Researcher: The target is ribosome maturation factor RimM from an unclassified Armatimonadota bacterium.
Target sequence: MPGPQEAEWTPIGRIVGVFGLQGGLKVEPLTNFATRFEVGARLFLGGKEHRIHKVHWHGQQVRIHIDGVETVEAAEVLRGQMLNVPAADKPKLAKDEFRVVDLIGCEVITADGQSLGALEDVVASPAQDLLKVGEILIPMSKTFVKKIDLDNRTITVELIPGMLNEEDAIVS
Starting binder sequence: SVEELVARIMADVGAFSREELRQILARFEREFDRAERRDPALVDRLFDGMRVIRQYLNRRYGDPLGLNQ

Co-folded model of the target and the binder:
Amino acid sequence: MPGPQEAEWTPIGRIVGVFGLQGGLKVEPLTNFATRFEVGARLFLGGKEHRIHKVHWHGQQVRIHIDGVETVEAAEVLRGQMLNVPAADKPKLAKDEFRVVDLIGCEVITADGQSLGALEDVVASPAQDLLKVGEILIPMSKTFVKKIDLDNRTITVELIPGMLNEEDAIVS
Amino acid sequence: SVEELVARIMADVGAFSREELRQILARFEREFDRAERRDPALVDRLFDGMRVIRQYLNRRYGDPLGLNQ
């Protein structure tokens, strides 16, 4: 295993098995960001960089091939090892896929830069989820949410006229 | 055979309907599990077939590629 330098590395998955003749790896993800496991994605095993060149998802398991691991023997040595990225390497957002835990605490700002405060909660509803910041409820849709930037921990919203006062926070 | 079906998928995945591809994908997953240590060459071919099917279903019909939240 790589050393215990958590500040340097973020684990993204564990190799739980191998398959095929060409170094296939079965991985249990430790991340909610599917872009960590895309063709071309960079990852590290024991401090060595690899890139993913084939991906197939089945349920919660991802099956991958990475450069430099191209035989059964090479893959078997890796069983049980953690796949990592540098701690500074922030995940790319999957289109319209977000975890509530990653959004809580992000600064909610308008397109012109006005801060509405930190996101407090995401409230589920039958039609769509609602972002709660103070007394404001903002539908989580492309109409209102223009950008989610987890690297800078900001959520950019575009409100309709009058949404900033208490009585107009939810206007259809 | 399953190998013939993989070859047909690799040659022309678009020749199959959405429902046929979903059924074939499920079959390929079962055959992958059965063949895993006994026929790793077949496992590689099944893996490629499953990737082609899932990519096609995503591009054509918007079916998911991977991990959900």
Every structure here is predicted, and the changes in binding come from a computer model that scores those predicted interfaces, not from measurements. The first candidate carries p.Arg51Gln, in the binder's third helix. How does it compare with the starting design?

Modeller: It ranks about level, so the starting design stays the running best. Arg51 lies along the target's Lys54, Val55 and His56, with its positive charge close to that of Lys54. Gln51 removes the clash of charges and hydrogen-bonds to the backbone of the target's Val55. However, the binder's Glu29 loses its salt bridge to the target's Arg63 and its hydrogen bond to His58, which may cancel the gain.

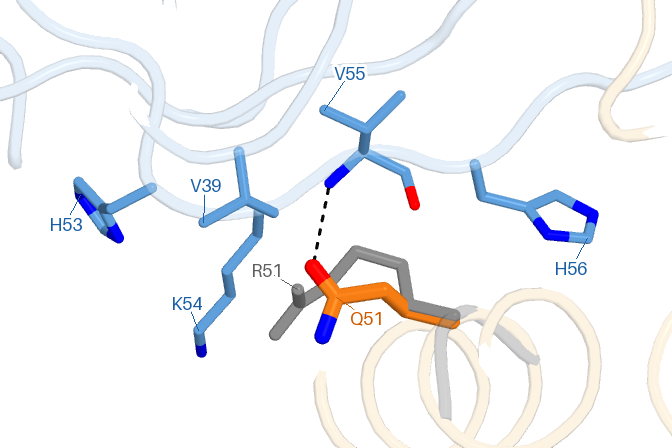
Close-up of p.Arg51Gln, with the old side chain in gray, the new one in orange, and the target's Val39, His53, Lys54, Val55 and His56 in blue. Only one of the repeated predictions is pictured each time, with dashes for its possible hydrogen bonds; a bond that most other predictions lack is treated as absent in the text.

Researcher: What about that Glu29, on the binder's second helix? The next candidate is p.Glu29His.

Modeller: Predicted binding is much weaker, and the running best is unchanged. Glu29 hydrogen-bonds to the target's His56 and His58 and forms a salt bridge with Arg63. With His29, the model finds no binding arrangement it trusts. A likely reason is the loss of a negative charge where the target offers a positive one.

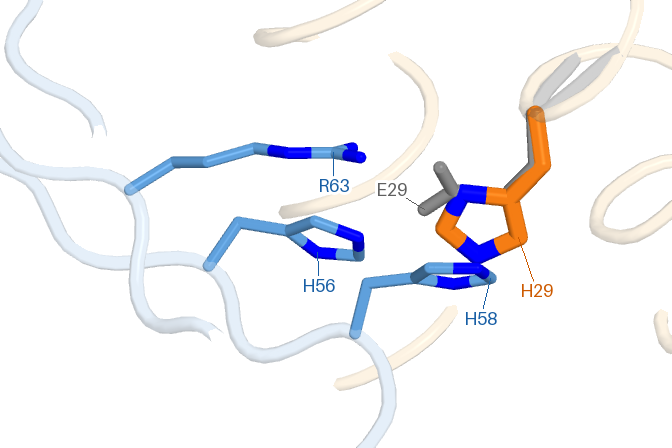
Close-up of p.Glu29His, with the target's His56, His58 and Arg63.

Researcher: Back to position 51, still arginine in the running best. How does p.Arg51His do?

Modeller: This candidate ranks better than the starting design and becomes the running best. His51 rests against the target's Lys54 and hydrogen-bonds to the backbone of Val55, much as Gln51 does. Glu29 again loses its salt bridge to Arg63 but this time keeps its hydrogen bond to His58, which may be why histidine comes out ahead of glutamine.

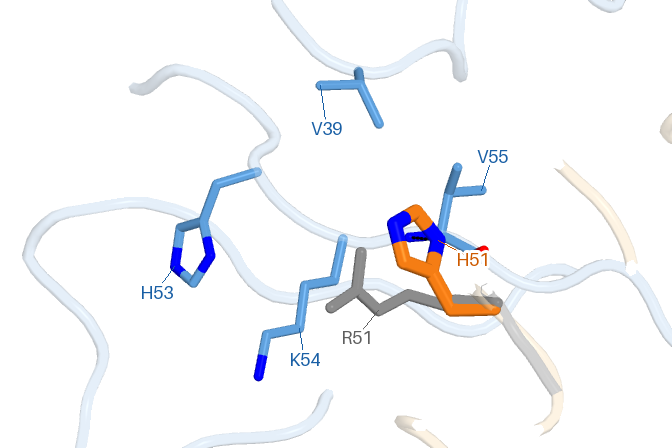
Close-up of p.Arg51His, with the target's Val39, His53, Lys54 and Val55.

Researcher: Next is p.Leu65Tyr, in the loop after the third helix. Leu65 only grazes the target's Glu38 and Trp57.

Modeller: The candidate is less likely to bind, by the model, so His51 stays in a running best that keeps Leu65. Tyr65 finds no lasting partner on the target, and the binder's Leu67 loses its hold on Trp57. The lost nonpolar contact probably contributes.

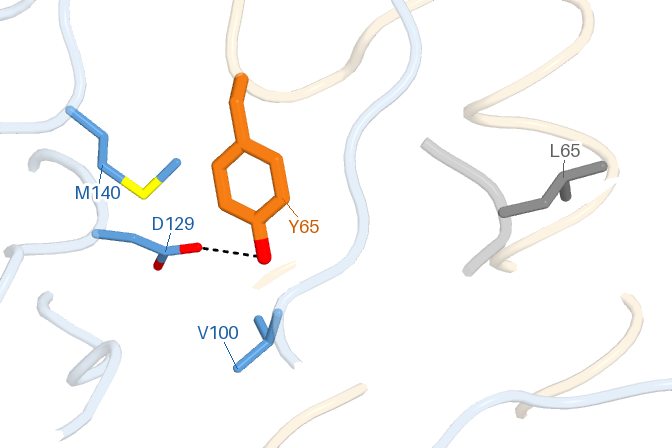
Close-up of p.Leu65Tyr, with the target's Val100, Asp129 and Met140.

Researcher: Asp48, on the third helix, forms a salt bridge with the target's Lys54. Does p.Asp48Glu, with the same charge on a longer side chain, change the ranking?

Modeller: It ranks worse, and Asp48 stays. Glu48 keeps the salt bridge and even lies along Lys54, so the contacts don't explain the drop. The extra length may simply suit this spot less well.

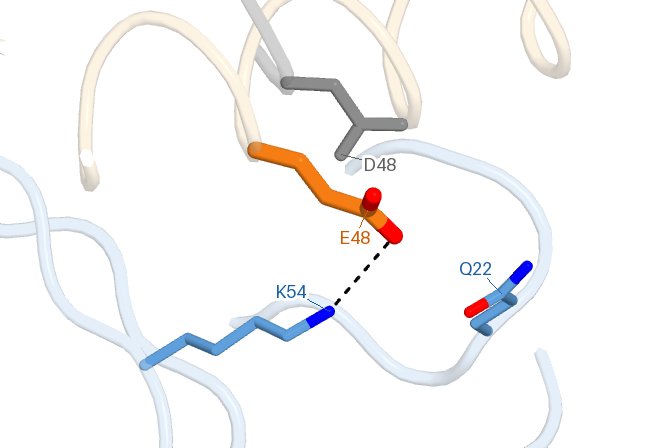
Close-up of p.Asp48Glu, with the target's Gln22 and Lys54.

Researcher: Near the end of the third helix, Arg60 lightly brushes the target's Val101. The candidate is p.Arg60Gln.

Modeller: Predicted affinity decreases, and the running best keeps Arg60. Gln60 loses even that slight touch. A polar amide probably gains little beside the target's valines.

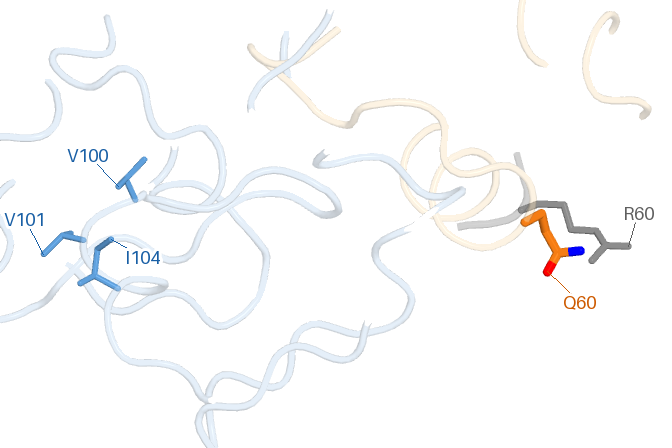
Close-up of p.Arg60Gln, with the target's Val100, Val101 and Ile104.

Researcher: On the second helix, Leu25 sits at the edge of the target's His56. What does p.Leu25Tyr do?

Modeller: It ranks far worse, so Leu25 is retained. The model no longer settles on a convincing complex. Leu25 makes only a light contact, so its loss alone seems too small a cause; the bulk of tyrosine may be hard to fit here.

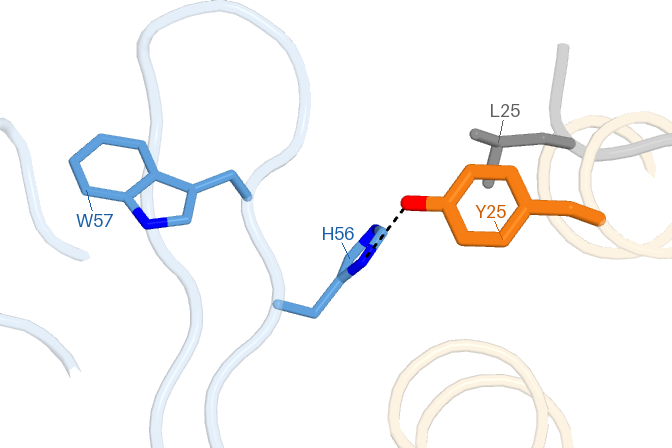
Close-up of p.Leu25Tyr, with the target's His56 and Trp57.

Researcher: Position 60 again, this time with a nonpolar side chain: p.Arg60Ile.

Modeller: There is essentially no change in predicted binding, and the running best still has Arg60. Ile60 makes no lasting contact with the target, just like Gln60, yet it avoids glutamine's penalty. Its nonpolar character may be easier to accommodate near the valines.

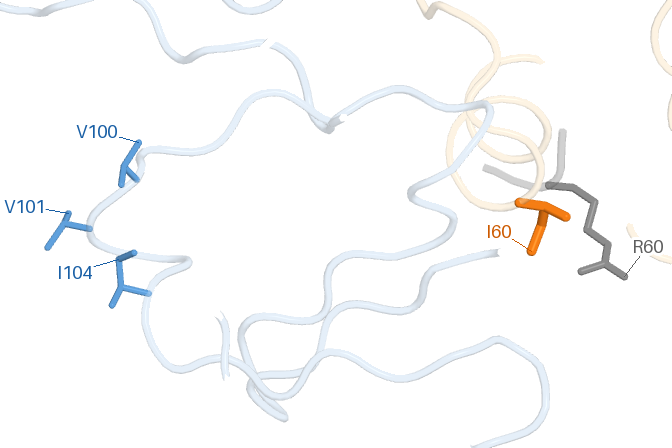
Close-up of p.Arg60Ile, with the target's Val100, Val101 and Ile104.

Researcher: Now three edits on the third helix at once: p.Ala41His + p.Val43Trp + p.Arg54Phe. In the running best, Ala41 grazes the target's Leu21, Val43 rests on Phe19, and Arg54 lightly meets His56 and Trp57.

Modeller: This candidate is far less likely to bind, by the model, and none of its edits is carried forward. No trustworthy complex emerges. All three side chains are larger or bulkier rings than before, and crowding is a plausible cause, but the edits came together, so the blame can't be assigned to any one of them.

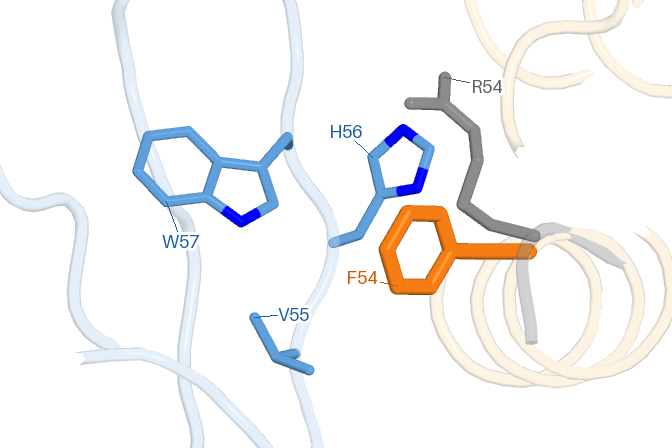
Close-up of p.Arg54Phe from the triple edit, with the target's Val55, His56 and Trp57.

Researcher: And p.Arg60Tyr, at the position where glutamine and isoleucine have been tried?

Modeller: It ranks better and becomes the running best, now with His51 and Tyr60. Where Arg60 only brushed Val101, Tyr60 lies against the target's Val100, and its backbone hydrogen-bonds with that of Val101. The aromatic ring probably helps by giving the valine a broad nonpolar face.

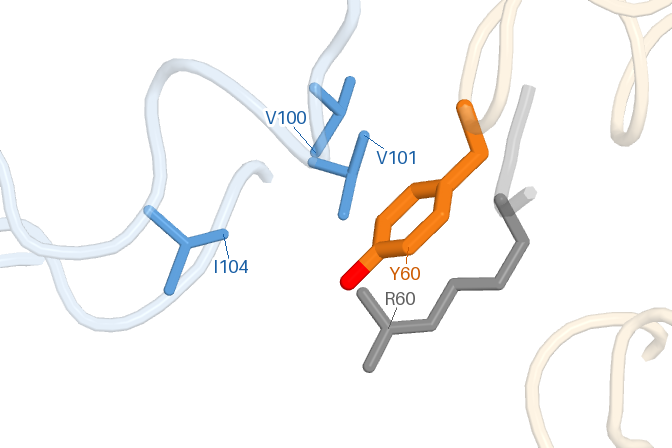
Close-up of p.Arg60Tyr, with the target's Val100, Val101 and Ile104.

Researcher: Its neighbor Arg59 forms a salt bridge with the target's Asp129, rests on Val100, and shares a backbone hydrogen bond with it. The candidate is p.Arg59Gln.

Modeller: Predicted binding is much weaker, and Arg59 stays. The model gives no reliable placement for the binder. Glutamine has no charge to offer Asp129, which is the likeliest reason.

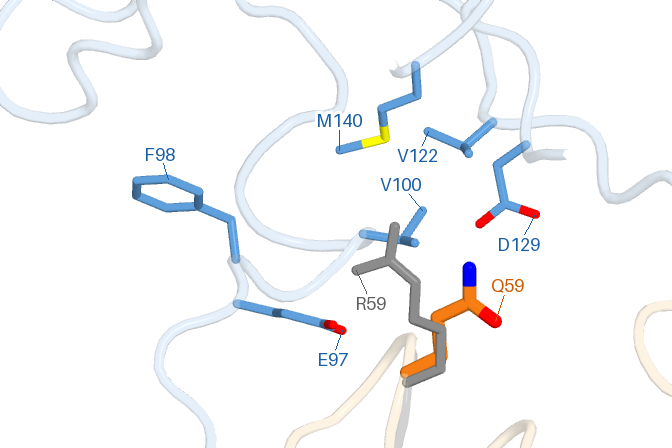
Close-up of p.Arg59Gln, with the target's Glu97, Phe98, Val100, Val122, Asp129 and Met140.

Researcher: Asn58, one residue earlier, has no lasting contact with the target. What happens with p.Asn58Lys?

Modeller: The candidate ranks far worse, so Asn58 remains in the running best. That is surprising, because Lys58 forms salt bridges with the target's Glu38 and Glu97. The binder's Arg54 does lose its hydrogen bond to the backbone of Trp57, but the contacts don't account for so large a drop.

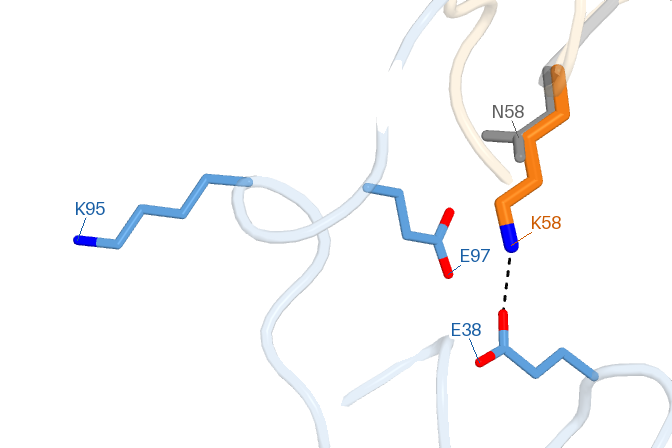
Close-up of p.Asn58Lys, with the target's Glu38, Lys95 and Glu97.

Researcher: The next candidate combines p.Arg54Ser + p.Asn58Lys + p.Leu65Tyr. The lysine and the tyrosine have each been tried alone; the serine is new.

Modeller: Together they rank better, and the running best now carries His51, Ser54, Lys58, Tyr60 and Tyr65. Lys58 again pairs with the target's Glu38 and Glu97. Tyr65 now rests against Trp57, which Leu65 only grazed, while Ser54 gives up Arg54's hydrogen bond for a light touch on Val55 and His56. Lys58 alone ranked far worse and Tyr65 alone, in an earlier background, ranked worse, so the benefit appears to depend on the combination. The serine was never tested by itself.

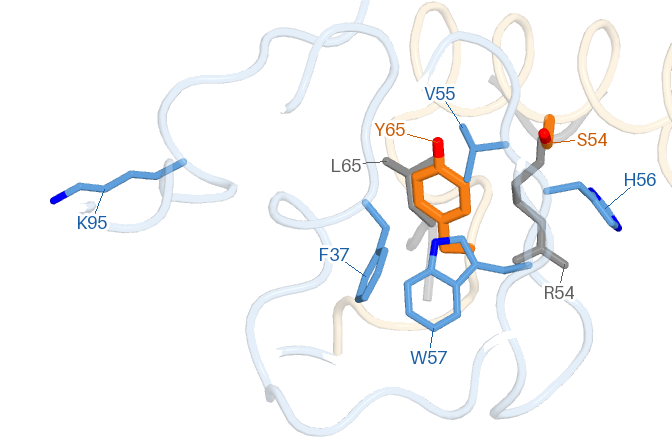
Close-up of p.Leu65Tyr and p.Arg54Ser from the triple edit, with the target's Phe37, Val55, His56, Trp57 and Lys95.

Researcher: Does position 60 need tyrosine specifically? The candidate is p.Tyr60His.

Modeller: It ranks about the same, so Tyr60 stays. His60 still lies against the target's Val100, although the backbone hydrogen bond with Val101 disappears. Keeping a ring on the valine may matter more than that bond.

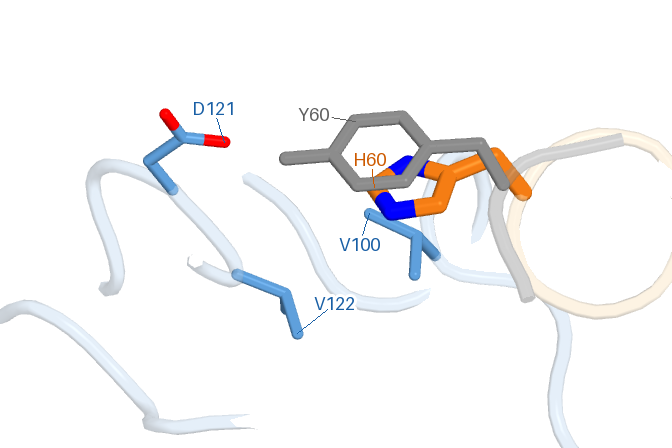
Close-up of p.Tyr60His, with the target's Val100, Asp121 and Val122.

Researcher: A similar question for the loop: p.Tyr65Phe, which removes only the hydroxyl.

Modeller: Predicted affinity barely moves, and the running best keeps Tyr65. Phe65 rests on the target's Trp57 just as tyrosine does, so the ring probably does the work and the hydroxyl adds little.

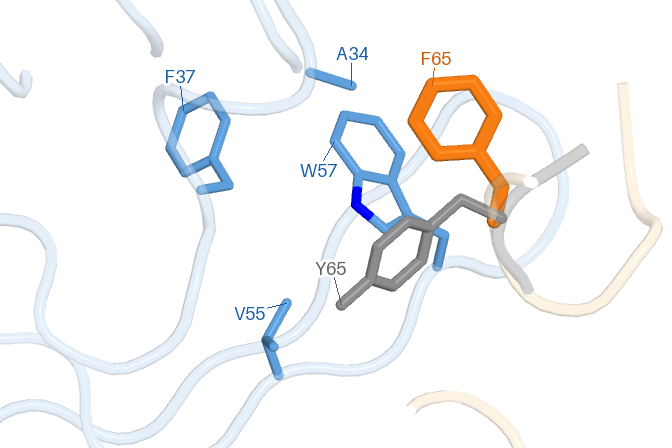
Close-up of p.Tyr65Phe, with the target's Ala34, Phe37, Val55 and Trp57.

Researcher: Now p.Glu29Thr + p.Phe47Asn + p.Tyr60Thr. Phe47, on the third helix, touches the target's Phe19, Lys54, Val55, His56, Arg63 and His65.

Modeller: This candidate ranks far worse, and all three original residues stay. Asn47 keeps only Phe19 and His56, adding a hydrogen bond to the latter. Thr29 still touches His58 but loses its hydrogen bonds to His56 and His58, and Thr60 lets go of the target. The binder also moves: Asp33 gains a hydrogen bond to His58, while Leu25 comes away from His56. Losing large nonpolar and aromatic surfaces probably hurts, though the share of each edit is unknown.

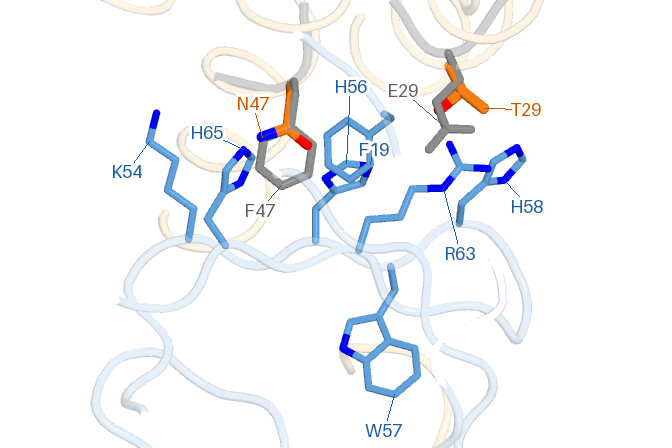
Close-up of p.Phe47Asn and p.Glu29Thr from the triple edit, with the target's Phe19, Lys54, His56, Trp57, His58, Arg63 and His65.

Researcher: Phe32, on the second helix, lies against the target's Phe19 and Arg63. How does p.Phe32Tyr fare?

Modeller: It is a near tie, and Phe32 stays. Tyr32 gains a hydrogen bond to Arg63 but leaves Phe19. Elsewhere, the binder's Ser54 picks up a hydrogen bond to His56, while Glu29 loses its contacts with His58. These gains and losses may offset one another.

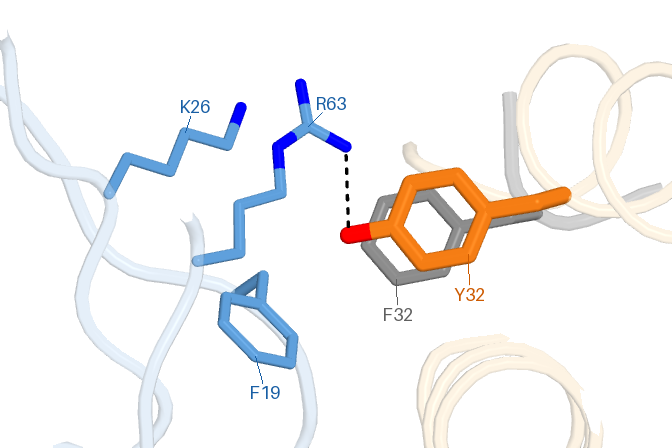
Close-up of p.Phe32Tyr, with the target's Phe19, Lys26 and Arg63.

Researcher: Which design stands as the overall best?

Modeller: The one combining p.Arg51His + p.Arg54Ser + p.Asn58Lys + p.Arg60Tyr + p.Leu65Tyr. It ranks far better than the starting design, with a confidently predicted interface.
Final binder sequence: SVEELVARIMADVGAFSREELRQILARFEREFDRAERRDPALVDRLFDGMHVISQYLKRYYGDPYGLNQ

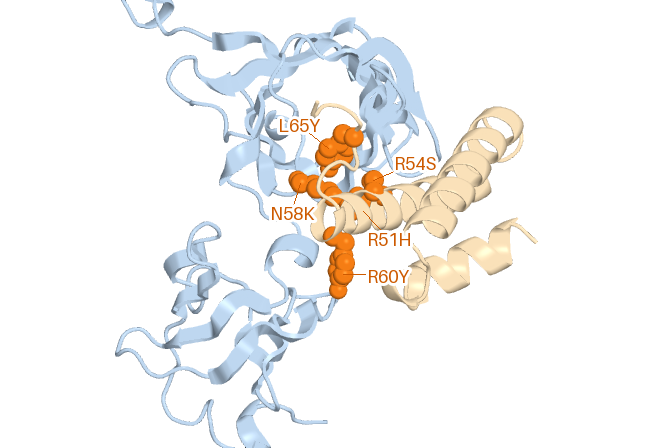
The whole final complex, with the target in pale blue, the binder in pale orange, and the side chains that differ from the start shown as orange spheres.

Researcher: So what does this target want from a binder?

Modeller: The predictions favor a nonpolar core framed by matched charges. In the core, the binder's Phe47 spans the patch from the target's Phe19 to His65, with Phe32, Pro40 and Val43 beside it around Phe19, Gly20 and Leu21. Tyrosine does as well as phenylalanine at 32. Position 25 favors leucine over the bulkier tyrosine.

For charge, keep an acid at 29 for His56, His58 and the nearby Arg63, the shorter acid at 48 for Lys54, and arginine at 59 for Asp129. Glu36, which pairs with the target's Lys26, was never varied. At 51, beside Lys54, histidine is favored over both arginine and glutamine.

At 60, an aromatic ring against Val100 is favored, and glutamine is best avoided. At 65, either tyrosine or phenylalanine suits Trp57 in the final background, though tyrosine ranked worse on its own earlier. Lysine at 58 can reach Glu38 and Glu97, but it is favored only alongside Ser54 and Tyr65, so treat those three as a set. The two failed triples also caution against swapping several contact residues at once, without showing which swap did the harm.